Scientist: A phenylalanine on one of the target's strands sits among several of the binder's side chains. The target is a bacterial carbamoyltransferase C-terminal domain-containing protein: MAGLEYELADDIAERTAAQVAQGKIVGWMQGRMECGPRASGNRSLLADPRDPQSKARMNEKVKHREAFRPFAPSCLVERASEFFASGYPSAVMLLVFDVLAGKRSVVPAITHVDGTARVQTVSRDDNPLYWDMISHFEKLTGVPMVMNTSFNDNNEPIVCTPEDAVSCFLKTDSDAIALGSFWVDKTPGGAA

The starting design is a 63-residue minibinder: MFEVEFKFKSEKKAEDFAAKSRKQQKKEQEAGLDPEYYLPIYSVEVEKDEETGITTVVIVFEN

The predicted pose of the binder on its target:
Amino acid sequence: MAGLEYELADDIAERTAAQVAQGKIVGWMQGRMECGPRASGNRSLLADPRDPQSKARMNEKVKHREAFRPFAPSCLVERASEFFASGYPSAVMLLVFDVLAGKRSVVPAITHVDGTARVQTVSRDDNPLYWDMISHFEKLTGVPMVMNTSFNDNNEPIVCTPEDAVSCFLKTDSDAIALGSFWVDKTPGGAA
Amino acid sequence: MFEVEFKFKSEKKAEDFAAKSRKQQKKEQEAGLDPEYYLPIYSVEVEKDEETGITTVVIVFEN
């Protein structure tokens, strides 16, 4: 078994946001398995939307294949209109919006080649923990969203249990997992 | 309910981790965290394997 390090985080939302802001790929697991065709942030891989290389890194380190669909932002509902042409909530449905022209260079990793994004909006009332994590990211970076994709490896089902999440983590080069309030990290030969 | 095992070479580190986890569990219960949106701790157990010297903290989550 790869050397794993474990800790109980004082504030898992703050810890995760800080790590994502530093360019880490973090698996995020909260609550029960989501129903329906779209992830609402319960079983997600998270990355920095500001880094133009985040999509390539996610594909290289975790998915291990060509990306054939864009990665979606999860954005605070309160600030979605600052980045996207429509401010309508999309909490349970990912809608395609134009990324405002002046913002495409701010969030290149979630901006499709045609200037659009498939946006999930996140409200505090509907998902307080996920909202809190994204709010911490905004406080650190000024950007009210994270890059989000399903928590799985190439062609595998989305992880359901903490055991599934650890198994997926061990098979990939993702940097850490946030399992509820537990932070799980790798200690490969001197990597951060 | 789901579980995860945290393995430690140091029994002291395992017990410290378990104690922090039980404190967190108490905070979660007092806050009434909804397992629909959180992953609250249901139980914390510590098991030592005398043959390997490995101490395991078993965390069970509400689901």

How do they meet?

Colleague: That phenylalanine is F182, surrounded by the binder's F6, F17, S21, I41, I59 and F61. A binder loop, residues 35 to 39, reaches the target's Q30, G31 and R32. All structures and outcomes here are model predictions, untested by experiment.

Scientist: How does F6I/I41L/N63D rank against the start?

Colleague: Below it in predicted binding, so the start remains the current lead. The binder's F6 rests on the target's Y6 and F182, I41 also meets F182, and N63 grazes R32. Losing an aromatic ring might hurt, but the mutant has no reliable pose, and no swap can be singled out.

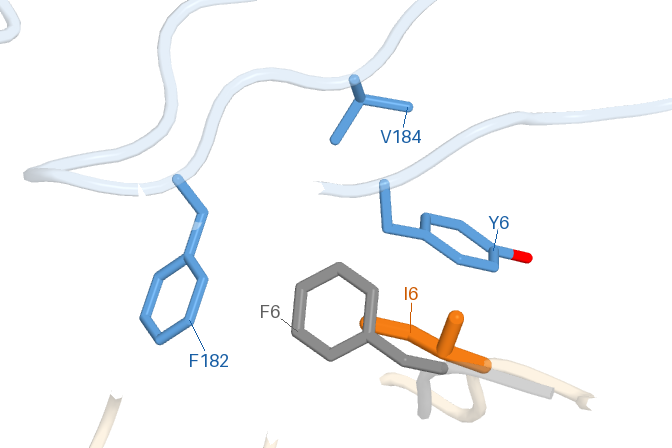
F6I overlaid on the earlier pose near the target's Y6, F182 and V184, with the old side chain gray, the new one orange and target residues blue. Throughout, dashed lines are the polar contacts of just the one model drawn; the text goes by what most predictions agree on, which may be fewer bonds.

Scientist: Describe how K7P/E36D/Y37N binds.

Colleague: More tightly, by prediction, and it becomes the current lead. On the binder's first strand, P7 settles against the target's M1 and Y6, which lysine only brushed. In the loop, the shorter D36 keeps the salt bridge to R32 and adds packing there. N37 retains the backbone hydrogen bond to Q30 and gains contact with P128. Any of these could contribute.

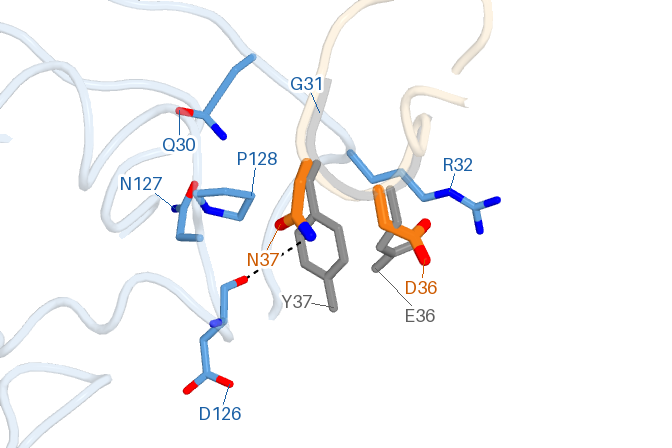
Y37N and E36D with the target's Q30, G31, R32, D126, N127 and P128.

Scientist: Could E28Q give a tighter hold?

Colleague: No, the predicted hold is far looser, with no dependable pose. The binder's helical E28 hardly reaches the target's S181, so its contacts don't explain why removing the charge costs so much.

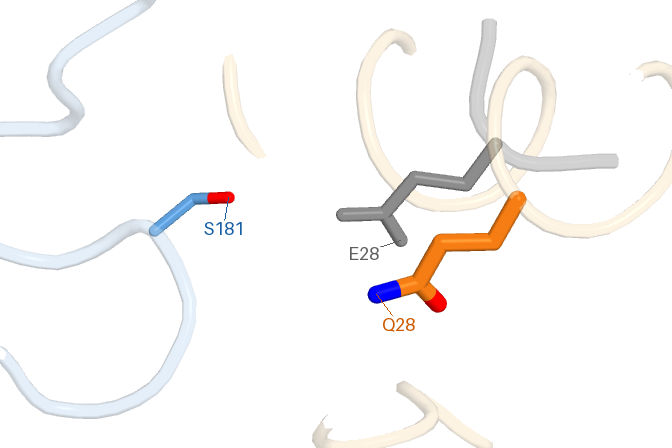
E28Q beside the target's S181.

Scientist: Does binding rise after E5Q/S21L/I41L?

Colleague: No, it is predicted to fall sharply, and the placement becomes uncertain. The binder's E5 only skims the target's M1, while S21 and I41 both lie against F182. Leucine at 21 may crowd that ring, though the swaps aren't separated.

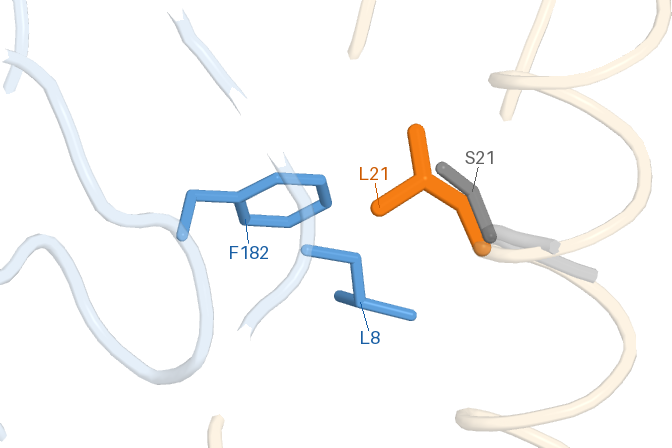
S21L overlaid on the earlier pose, with the target's L8 and F182.

Scientist: Where does F8Y rank?

Colleague: Far below the current lead in the predictions. The binder's F8, on its first strand, leans on the target's Y6. Tyrosine adds just a hydroxyl, yet no trustworthy pose emerges. Perhaps that polar group lacks room or a partner.

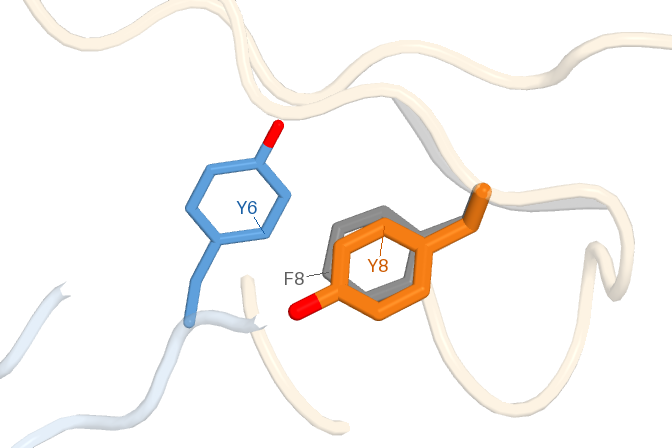
F8Y next to the target's Y6.

Scientist: How does L39I bind?

Colleague: Much more weakly, as modelled, and without a clear pose. The binder's loop residue L39 sits against the target's G180. Isoleucine is equally large but branches nearer the backbone, so shape probably matters here.

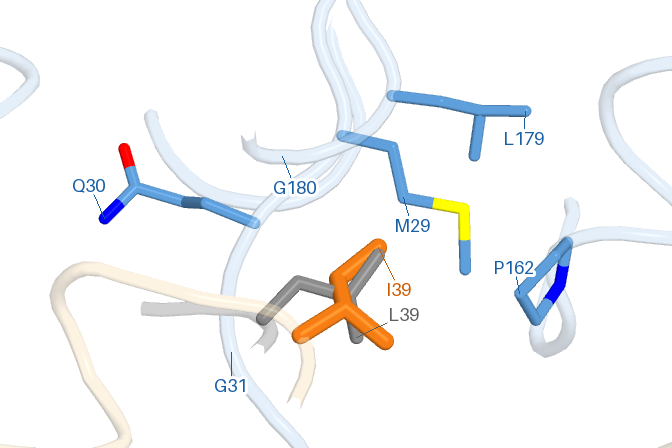
L39I among the target's M29, Q30, G31, P162, L179 and G180.

Scientist: Might Q24R/E28R/D36N tighten the hold?

Colleague: No, a far looser hold is expected, with no convincing pose. The binder's helical Q24 touches the target's L8 and hydrogen-bonds to S181, which E28 grazes. Arginines bring bulk and positive charge there, while N36 lacks the charge for a salt bridge to R32. Their separate costs are unknown.

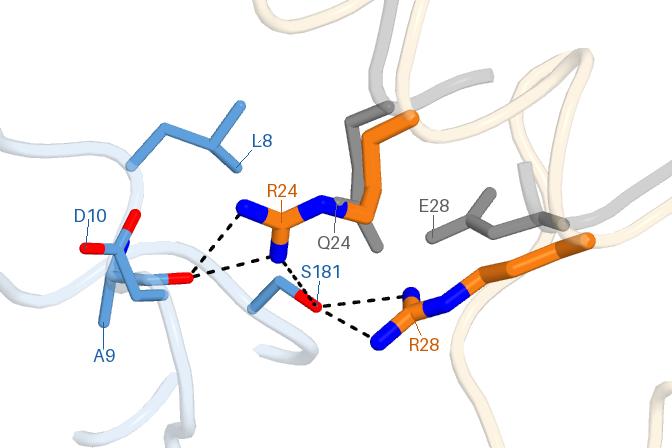
Q24R and E28R near the target's L8, A9, D10 and S181.

Scientist: Does binding go up with I59V?

Colleague: Yes, predicted binding rises, and this mutant is now the current lead. On the binder's third strand, valine still meets the target's F182 with one carbon fewer, possibly letting the ring sit more comfortably. Elsewhere, the binder's N63 gains contact with R32, while P7 stops packing against the target's Y6.

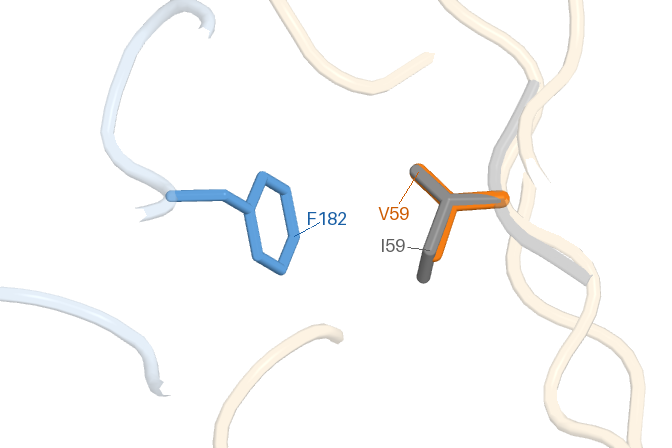
I59V beside the target's F182.

Scientist: How should Q24E be ranked?

Colleague: Far below the current lead in computed binding. Glutamate keeps the packing on the target's L8 and S181 and the hydrogen bond to S181, so local contacts don't explain it. Farther off, the binder's Y38 leaves P128 and L129, and P40 replaces N63 against R32. The added charge may shift how the binder sits.

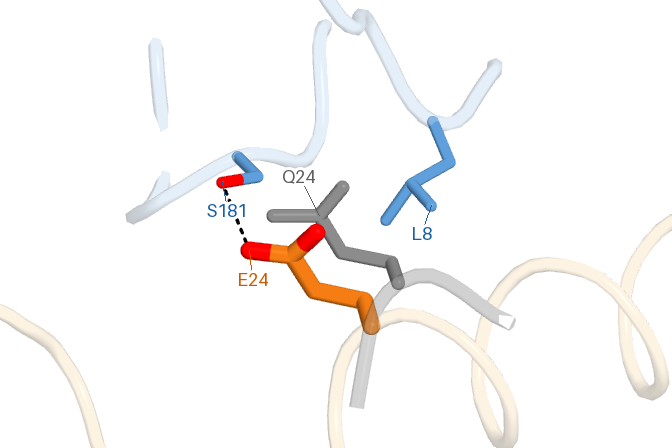
Q24E with the target's L8 and S181.

Scientist: Describe the binding of Q24N.

Colleague: It is predicted to be much weaker. The shorter amide still touches the target's L8 but loses S181. The binder's Y38 again leaves P128 and L129, and N37 loses its bond to Q30, although F2 picks up E163 and P40 meets R32. Position 24 seems to need both glutamine's reach and its neutrality.

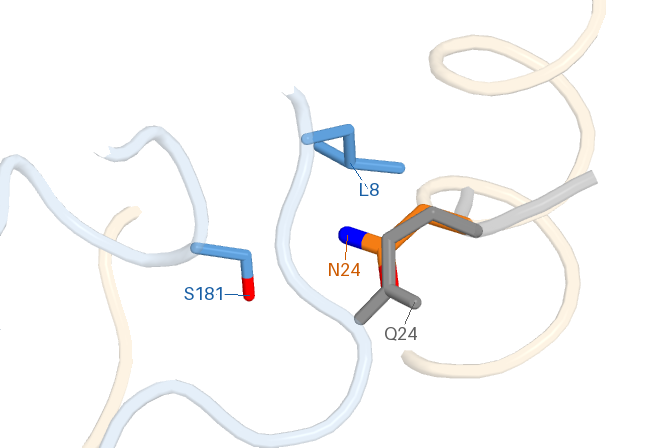
Q24N with the target's L8 and S181.

Scientist: Could F6A/F8A/Q24S strengthen the grip?

Colleague: No, the modelled grip is far looser, and no pose is credible. The alanines remove binder rings that cover the target's Y6, with F6 also touching M1 and F182. Serine is probably too short to replace Q24 at S181. The blame can't be divided.

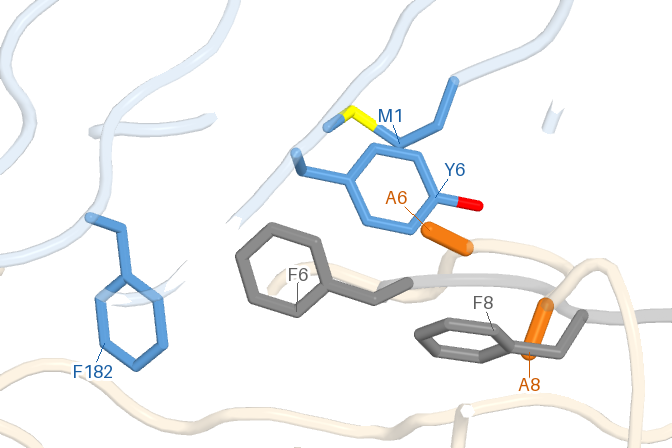
F6A and F8A overlaid on the earlier pose, with the target's M1, Y6 and F182.

Scientist: Does binding rise after P7M?

Colleague: No, it falls in the prediction. Methionine keeps the backbone hydrogen bond that P7 now makes to the target's Y6, but loses the packing on M1, and the binder's N63 parts from R32. Proline's compact, rigid ring may suit this spot better than a flexible chain.

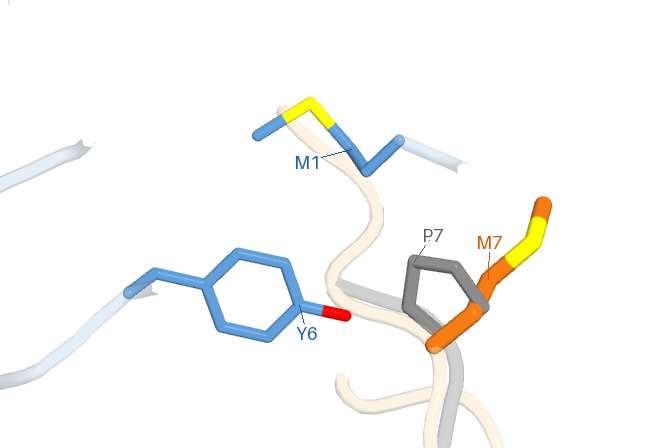
P7M near the target's M1 and Y6.

Scientist: Where does E3P stand?

Colleague: Above the current lead in predicted binding, so it takes over. The binder's E3, on the first strand, just brushes the target's E163, and proline makes no lasting contact. Relief of repulsion between like charges, or a stiffer backbone, could be the reason.

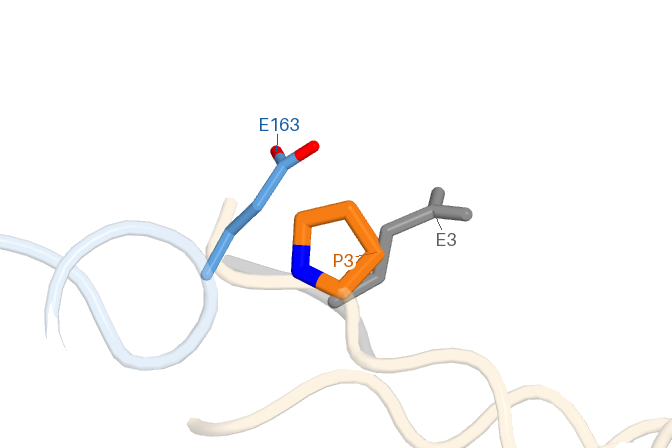
E3P near the target's E163.

Scientist: How does P40L bind by comparison?

Colleague: More tightly, as computed, and it is carried forward. Neither side chain at this loop position steadily touches the target. However, the binder's L39 gains contact with Q30, while Y38 loses its backbone hydrogen bond to G31. Removing proline may let the loop resettle.

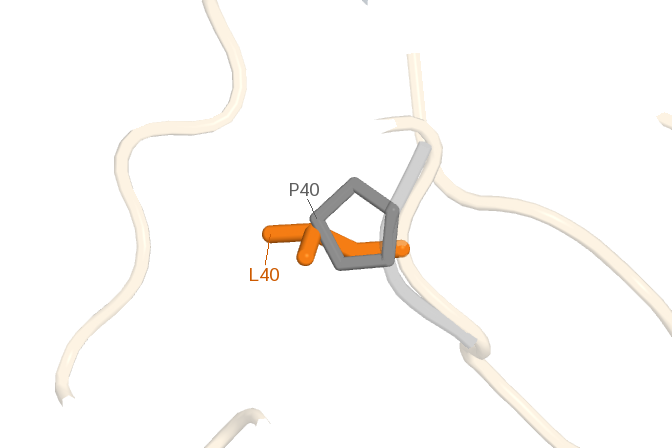
P40L, with no target residue close enough to draw.

Scientist: Could F2W give a firmer hold?

Colleague: Yes, a firmer hold is predicted, making this the current lead. Early in the binder's first strand, F2 lies against the target's M33, T161 and P162. Tryptophan trades M33 for M29 and keeps the others, so its broader ring may fill this patch better. The binder's D36 also gains a backbone hydrogen bond to N42.

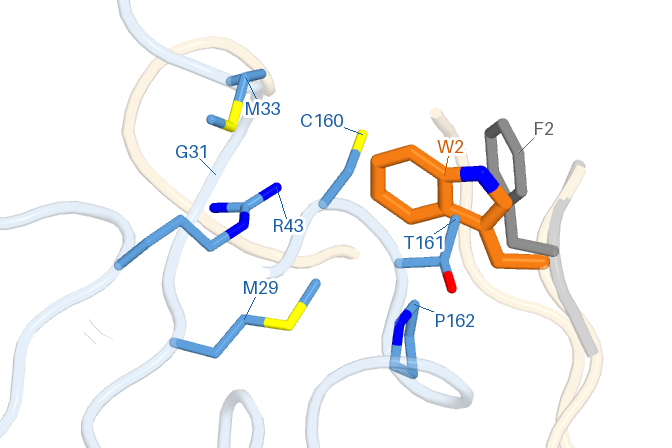
F2W among the target's M29, G31, M33, R43, C160, T161 and P162.

Scientist: Which design is best overall?

Colleague: That one, combining F2W/E3P/K7P/E36D/Y37N/P40L/I59V. It is predicted to bind far better than the start, with a confidently modelled interface. Its sequence is: MWPVEFPFKSEKKAEDFAAKSRKQQKKEQEAGLDPDNYLLIYSVEVEKDEETGITTVVVVFEN

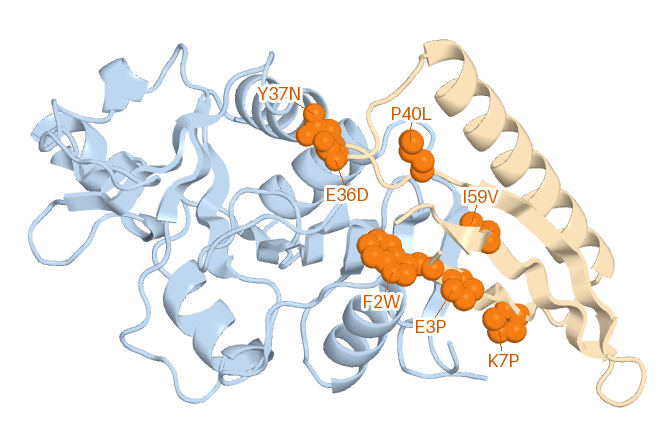
The final complex, with the target pale blue, the binder pale orange and side chains that differ from the start as orange spheres.

Scientist: So what does this target want from a binder?

Colleague: The predictions favor a close-fitting, mostly nonpolar cradle for the target's F182, made of the binder's F6, F17, I41, F61, a small S21 and valine at 59. They favor phenylalanines at 6, 8 and 17 around the target's Y6, proline at 7 against M1, and tryptophan at 2 over M29, T161 and P162. Glutamine at 24 supplies the hydrogen bond to S181.

In the binder's loop, the preferred design has an acidic D36 facing R32, N37 bonding to Q30 and D126, Y38 on P128 and L129, and leucine at 39 by L179 and G180. Proline at 3 and leucine at 40 seem to help indirectly.

The predictions argue against methionine at 7, stripping the rings from 6 and 8, and even conservative swaps such as F8Y, L39I, E28Q, Q24E and Q24N.